# Reading a minibinder's interface with a cyanobacterial DUF433 protein

The target is a DUF433 domain-containing protein from Cyanobacteriota, possibly one domain of it: MSLMSAPAKFHATSPPLRWDEAGGIRIGSSRVTLDSLLATYHNGSTPEEIAIQYPVLHLEDIYSAIAYYLNHRQEIDNYLEQRNQKAQQLRQQLTQKHNLVELRQRLLTRQSQKESGQNAPSK

The starting binder is an 82-residue miniprotein: MDLKKIAEKLTGRIEEILEPYVEILEILGKELLVAIKSGDKEAAKELRKAMFSIFDDLYESISKIFKEVIKEEKKKEKKKKQ

Modelled complex:
Amino acid sequence: MSLMSAPAKFHATSPPLRWDEAGGIRIGSSRVTLDSLLATYHNGSTPEEIAIQYPVLHLEDIYSAIAYYLNHRQEIDNYLEQRNQKAQQLRQQLTQKHNLVELRQRLLTRQSQKESGQNAPSK
Amino acid sequence: MDLKKIAEKLTGRIEEILEPYVEILEILGKELLVAIKSGDKEAAKELRKAMFSIFDDLYESISKIFKEVIKEEKKKEKKKKQ
């Protein structure tokens, strides 16, 4: 097999993204999620800074994942939104099941009574 | 049975549900510290009780995930023997 002095074609590179067994997207062979990578990117980290934060990731995989996102924004944003909606639903269910709204209201009422100069209970 | 793939399935599903639990516990924990610093023993008692209730819920959710994954793997083994 002989190679030309320069490449005859530019080959497409598959993004380093895989579905895990729980429906999340992970980077390469690592356990780092696309969700975490993109959150760090959106907070203003460069790919080089991300590589410092996630040393298991190769820099080329970080760049390739971000490039894939930038070229497929709607698809990936929909994926992230669906995962966020699942997290929000669970949070709402836990808040309701454990009566956390009522707890918050009782605590605020106790704080308001203290601020009005009410006598504290003994002990 | 591929134990590595099963472990990845378990940890992945657990990871998916952890964020809402952690967020709630963080809020309750911050409120508990405020109650402790202000000497409000009754608020602190209520907040500790709520936090333990959330931990119990998480334990049950993780137990459910284990049962589901094991059930799925038994179906796969039964299928392969046929």
């Amino acid at each position: 097999m002989s190679l030309m002095s320069a490449p005859a074609k530019f080959h497409a590179t598959s993004p380093p993204l895989r579905w895990d067994e729980a429906g999340g997207i992970r980077i390469g062979s690592s356990r780092v999620t696309l969700d975490s990578l993109l959150a760090t990117y959106h907070n203003g980290s460069t790919p080089e800074e991300i590589a410092i934060q996630y040393p298991v990731l190769h820099l080329e995989d970080i760049y390739s994942a971000i490039a894939y996102y930038l070229n497929h924004r709607q698809e990936i944003d929909n994926y992230l939104e669906q995962r966020n909606q699942k997290a929000q639903q669970l949070r709402q269910q836990l808040t309701q099941k454990h009566n956390l709204v009522e707890l918050r209201q009782r605590l605020l009422t106790r704080q308001s009574q203290k601020e009005s100069g009410q006598n504290a209970p003994s002990k | 049975m591929d134990l590595k793939k099963i472990a990845e399935k378990l940890t992945g599903r657990i990871e998916e549900i952890l964020e809402p639990y952690v967020e709630i516990l963080e809020i309750l924990g911050k409120e508990l510290l405020v109650a402790i610093k202000s000497g409000d023993k009754e608020a602190a008692k209520e907040l500790r009780k709520a936090m333990f209730s959330i931990f119990d819920d998480l334990y049950e959710s993780i137990s459910k995930i284990f049962k589901e994954v094991i059930k799925e793997e038994k179906k796969k083994e039964k299928k392969k023997k046929q």

The site has two parts. One is a patch of strands and loops carrying the target's Asp20, Glu21, Ala22, Arg26 and Arg31. The other is a helical stretch, roughly Ala87 to Lys114, where leucines lie among arginines and lysines. The binder's first helix reaches both parts, while its second helix lies against the helical stretch. All structures and outcomes here come from computation, and no affinity has been measured.

## The target's strands and loops

What does G12D do in the binder's first helix? It makes the design far more likely to bind, by the model. Gly12, with no side chain, only grazes the target's Ala22, Arg26 and Arg31. Asp12 forms a salt bridge with the target's Arg31, hydrogen-bonds to the backbone of its Glu21, and rests against its Asp20 and Glu21. A short carboxylate that engages both a positive charge and a backbone group plausibly earns more than it loses by sitting near the negative Asp20. The mutant becomes the running best.

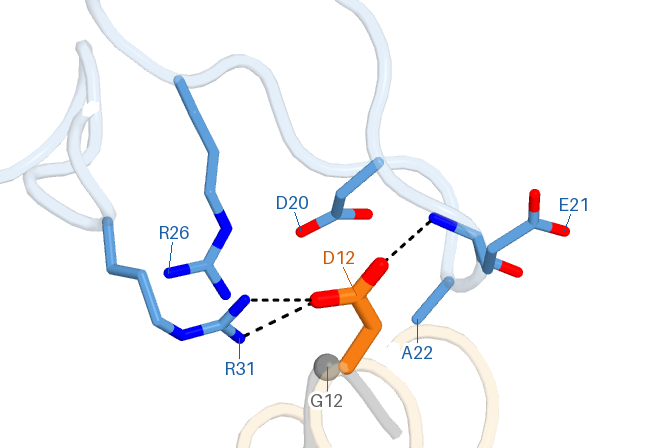
G12D is shown with the old residue in gray, the new side chain in orange, and the target's Asp20, Glu21, Ala22, Arg26 and Arg31 in blue. In every panel, a dashed line is a polar contact in that particular model; the text counts only contacts that most of the models share.

## Along the binder's two helices

How does the design respond to E23R/S38H/E46R? Its predicted affinity is far lower, and the running best stands. The binder's Glu23, in the first helix, pairs with the target's Arg91, and Glu46, in the second, pairs with Arg106. Each new arginine still touches the target, but now faces a charge of its own sign. His38 meanwhile settles against the target's Gln111. Turning two attractions into repulsions is the likely cause, though the three substitutions are not tested separately.

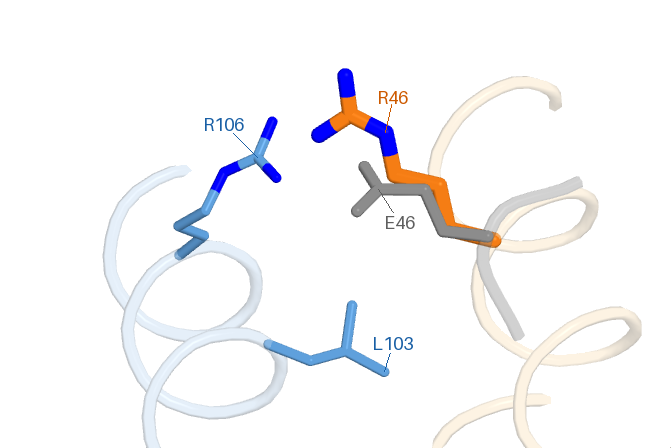
E46R is shown beside the target's Leu103 and Arg106.

What about V34N, which puts a polar amide in the first helix? The mutant performs about the same in silico and is not kept. Neither valine nor asparagine makes steady contact with the target here, so there is little to gain or lose directly. The binder's distant Glu16 loses a salt bridge to the target's Arg83, with no evident cost.

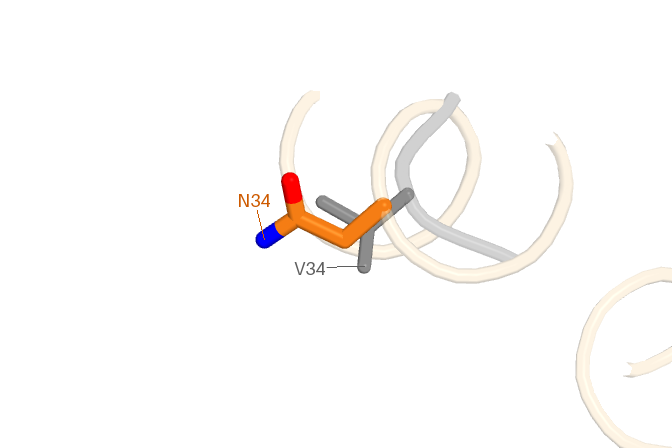
V34N is shown with no target residue near enough to draw.

Where does K9P/L28V, also in the first helix, leave us? By the model, it is less likely to bind than the running best, so it is dropped. The contacts do not explain this: Pro9 touches the target's Glu21 as Lys9 does, Val28 gains contact with its Leu100, and new salt bridges appear elsewhere. Proline lacks the amide hydrogen that a helix uses for hydrogen bonding, and valine also favors helices less than leucine does. The cost may therefore lie in the binder's own structure.

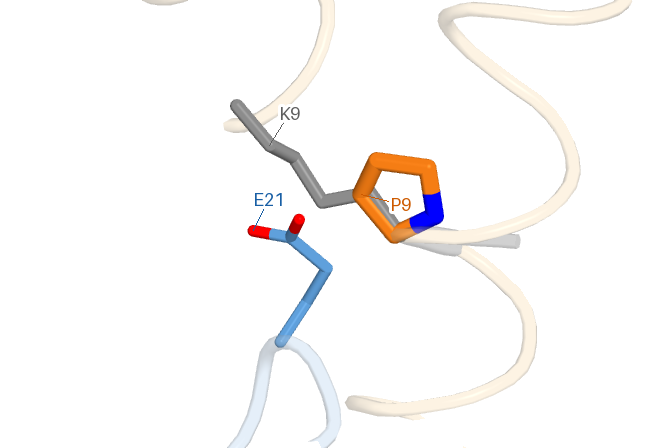
K9P is shown next to the target's Glu21.

And if the substitutions are K9R/S38A? Predicted affinity is essentially unchanged, and the running best stays. The binder's Arg9 keeps the positive charge and the contact with the target's Glu21. Ala38, like the serine it replaces, only brushes the target's Lys114. Both are conservative exchanges that leave the interface much as it was.

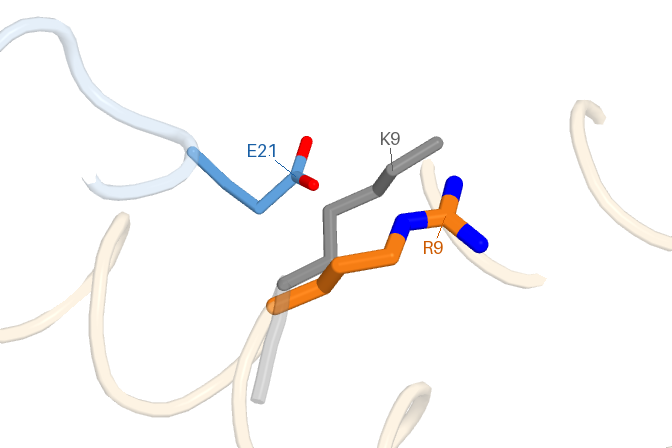
K9R is shown next to the target's Glu21.

What comes of A35H, late in the first helix? The model finds it about as likely to bind as the running best, and it is set aside. The binder's Ala35 has no steady partner, and histidine reaches just far enough to graze the target's Gln111. The ring apparently finds room without finding a useful interaction.

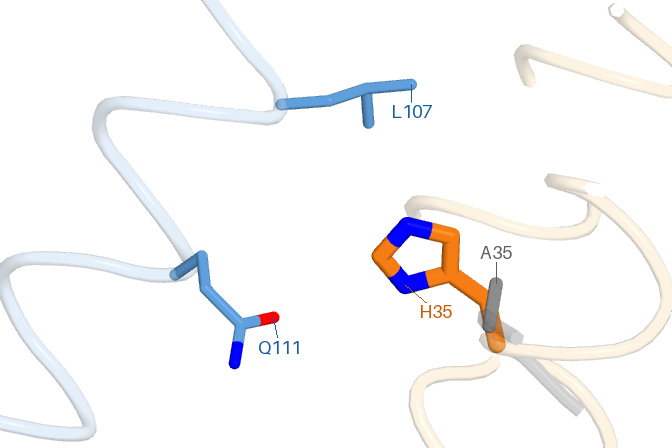
A35H is shown with the target's Leu107 and Gln111.

## Around the target's Arg31, Leu107 and Arg110

How does T11L/E16A/A43D compare? It outperforms the running best in silico and takes its place. Leu11 lies against the target's Arg31, as Thr11 does, but with a larger hydrocarbon surface. Ala16 gives up Glu16's salt bridges to the target's Arg83 and Lys86. In the second helix, Asp43 turns a glancing contact into packing against the target's Leu107 and a salt bridge with Arg110. That arginine also gains the binder's Glu46 as a partner, while losing Asp40. No substitution can take sole credit, but the Glu16 bridges appear dispensable in this combination.

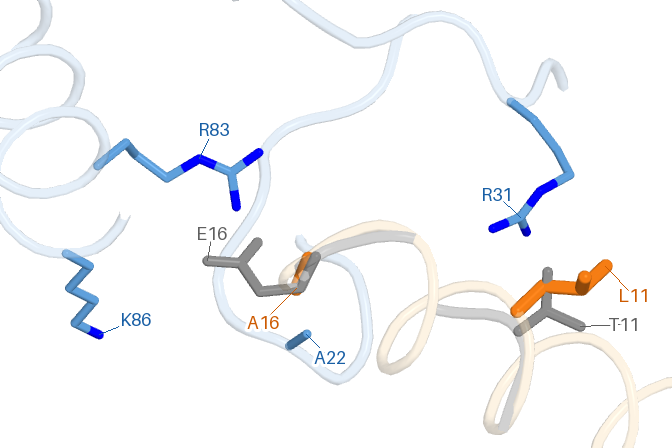
E16A and T11L are shown with the target's Ala22, Arg31, Arg83 and Lys86.

What happens with V34N/D43G/L47A? Predicted affinity holds about level, and the mutant is not adopted. Asn34 again has no steady partner. Gly43 loses the bridge to the target's Arg110, and both Gly43 and Ala47 give up packing against Leu107. Elsewhere, the binder's Leu28 meets the target's Leu100, its Glu31 meets Leu107, and the backbone of Gly39 hydrogen-bonds to Lys114 as Asp40 lets go. These gains may offset the losses, a reminder that a contact seen in a structure need not be essential.

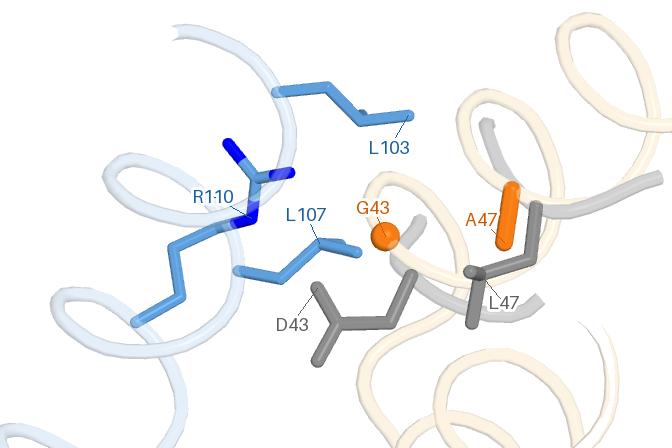
D43G and L47A are shown with the target's Leu103, Leu107 and Arg110.

Now take E31R/D40K/D43E: which way does it go? The mutant underperforms in silico, leaving the running best in place. Three salt bridges disappear: the binder's position 31 with the target's Arg104, loop position 40 with Lys114, and position 43 with Arg110. Glu43 retains its charge and still touches Leu107, but the longer side chain no longer pairs with the arginine. Since the previous mutant tolerates losing the bridges at 40 and 43, suspicion falls on losing Glu31 and on bringing two positive charges to a positive surface.

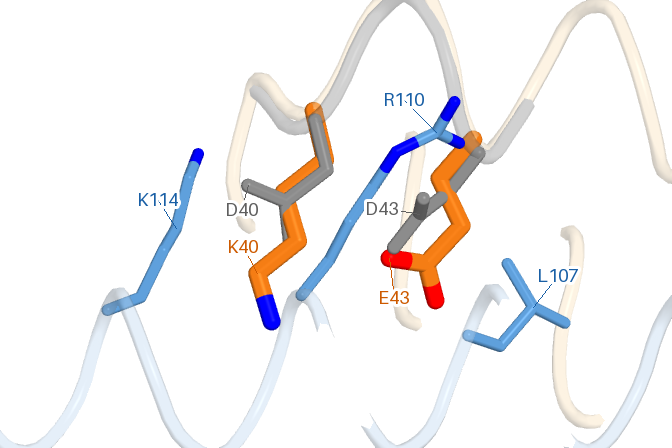
D43E and D40K are shown with the target's Leu107, Arg110 and Lys114.

## From the target's loops to Leu107

What is the effect of R13F/I27Q in the first helix? Predicted affinity is higher, and this mutant becomes the running best. The binder's Arg13 scarcely meets the target's Glu21 and Ala22, whereas Phe13 packs against both. An aromatic ring can cover alanine and the hydrocarbon part of glutamate, so an acidic neighbor need not call for a basic partner. Position 27 stays marginal, trading a faint touch on the target's Arg91 for one on Arg104, and the binder's Glu46 adds packing against Arg106. Phe13 is the more obvious explanation, but it is not tested alone.

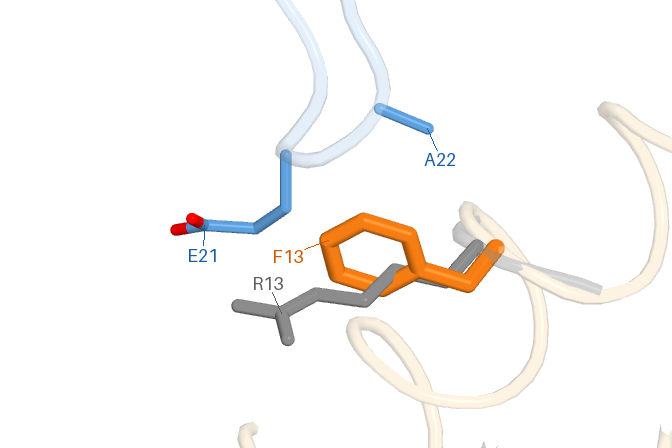
R13F is shown against the target's Glu21 and Ala22.

How does E15D/D43G fare? It is neither more nor less likely to bind, by the model, and is not carried forward. Asp15 is shorter than Glu15 yet keeps both salt bridges, to the target's Arg26 and Arg31, suggesting that charge matters more than length here. Gly43 again surrenders the Arg110 bridge, while the binder gains backbone hydrogen bonds to the target's Arg31 and Lys114. Two mutants have now shed the Asp43 side chain without a clear net cost.

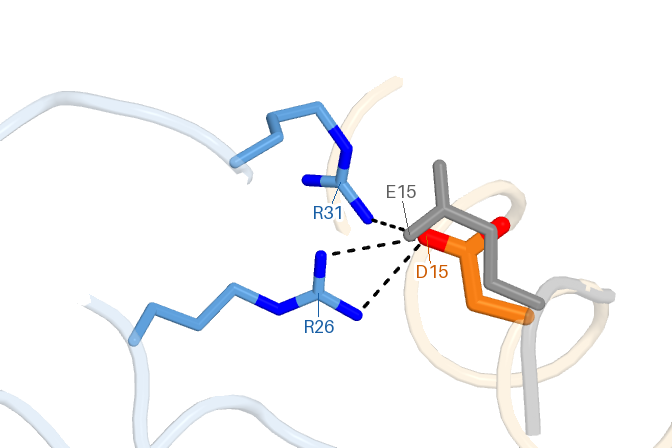
E15D is shown with the target's Arg26 and Arg31.

What changes with L47I, in the second helix? In silico performance barely moves, so Leu47 stays. Isoleucine has the same size with different branching, and it packs against the target's Leu107 just as leucine does. This spot seems to accept either shape.

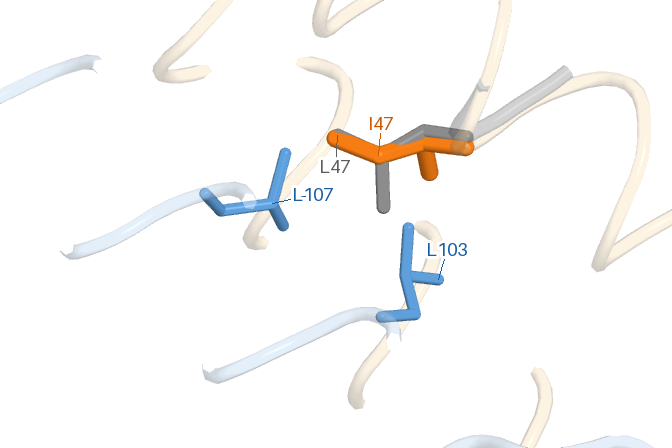
L47I is shown near the target's Leu103 and Leu107.

## The target's helical face from Ala87 to Leu100

What does the model make of P20F? It finds the mutant far less likely to bind, and the running best is retained. The binder's Pro20, in the first helix, nestles against the target's Ala87, Leu90 and Arg91. With phenylalanine there, the model cannot place the binder reliably, so no new contacts can be described. The large ring may not fit, or the helix may need the shape that proline gives it.

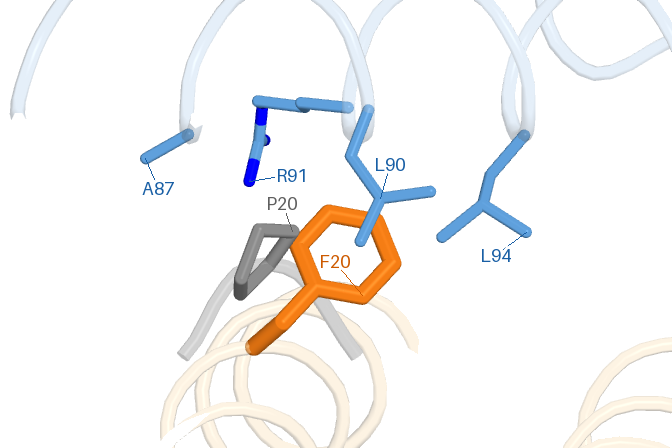
P20F, laid onto the earlier design's pose, is shown with the target's Ala87, Leu90, Arg91 and Leu94.

And L11Y/I24E/A50I, spread over both helices? It underperforms by a wide margin in silico and is discarded. Tyr11 keeps the contact with the target's Arg31, and Ile50 adds packing against His98 and Leu100. Glu24 even gains salt bridges to Arg91 and Arg104, but it puts a charge against the target's Leu94 and Leu100, where Ile24 offers hydrocarbon. Stripping water from a carboxylate is costly and may outweigh those bridges. The binder's Glu42 and Glu46 also lose contact with Arg110, and either of the other substitutions could contribute.

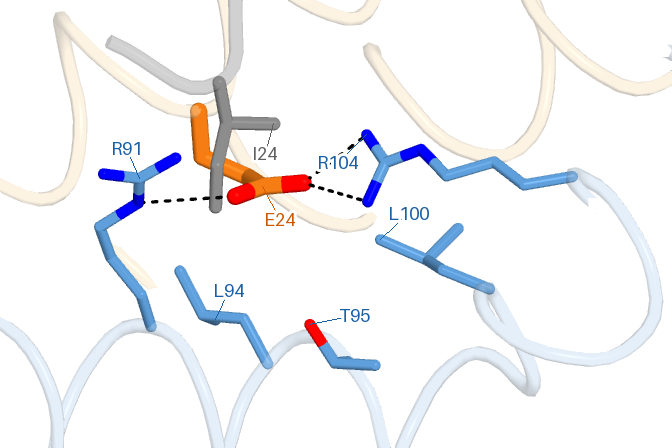
I24E is shown among the target's Arg91, Leu94, Thr95, Leu100 and Arg104.

What follows from S53A in the second helix? Predicted affinity is much the same, and Ser53 remains. The serine hydrogen-bonds to the target's His98, which alanine only skims. That bond seems to be worth little, perhaps because water is an equally good partner.

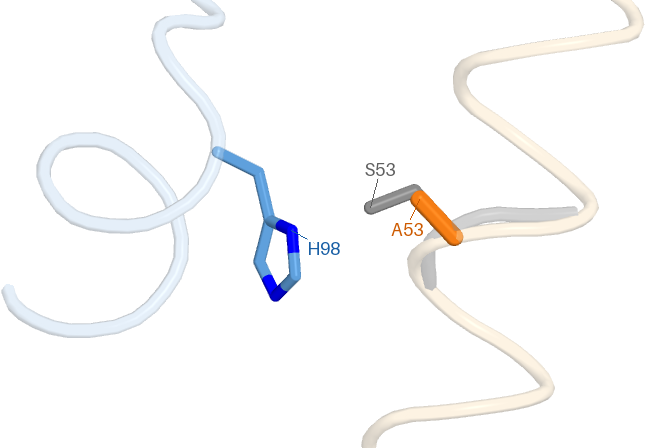
S53A is shown beside the target's His98.

## The target's Arg26 and Arg31

What does D12S/E15P do in the first helix? It leaves the design far less likely to bind, by the model, and the running best holds. Ser12 still touches the target's Asp20, but loses the Arg31 salt bridge and the hydrogen bond to the Glu21 backbone. Pro15 loses the bridges to Arg26 and Arg31 and may distort the helix. The individual shares are unknown, but the result agrees with the large predicted gain from G12D alone.

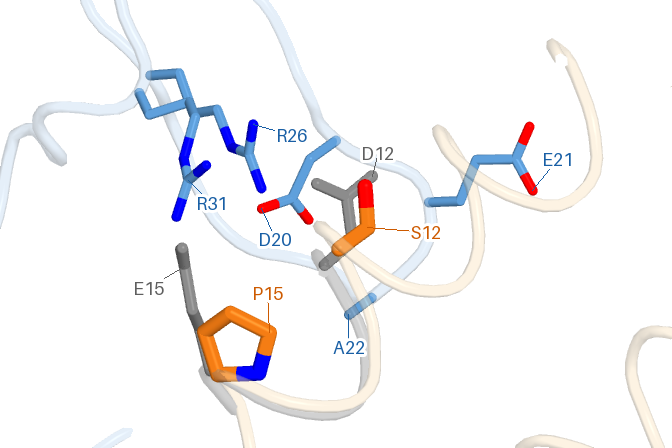
D12S and E15P are shown with the target's Asp20, Glu21, Ala22, Arg26 and Arg31.

## What this target wants

The best design overall carries T11L/G12D/R13F/E16A/I27Q/A43D. Its modelled interface is confident, and its predicted affinity is far higher than that of the starting binder.

Its sequence is: MDLKKIAEKLLDFIEAILEPYVEILEQLGKELLVAIKSGDKEDAKELRKAMFSIFDDLYESISKIFKEVIKEEKKKEKKKKQ

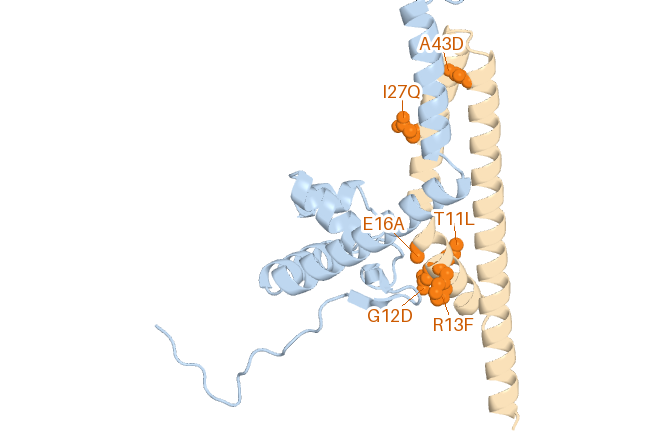
The whole final complex is shown with the target in pale blue, the binder in pale orange, and side chains that differ from the start as orange spheres.

At the target's strands and loops, the predictions favor aspartate at binder position 12, the one gain traced to a single substitution, and either acid at 15 to meet Arg26 and Arg31. Leu11 and Phe13 add nonpolar cover there, though each is supported only in combination.

Along the target's helical stretch, they favor keeping the binder's compact Pro20 and hydrophobic Ile24 against the leucines, with Glu23, Glu31 and Glu46 facing Arg91, Arg104 and Arg106. Binder positions 34, 35, 43, 47 and 53 look more forgiving, while Ile17, Tyr21, Ile54 and Asp57 make contacts that remain untested.

The predictions argue against positive charges opposite the target's helical arginines and against a bulky ring at binder position 20. More tentatively, they disfavor a charge at 24 and new prolines in the first helix.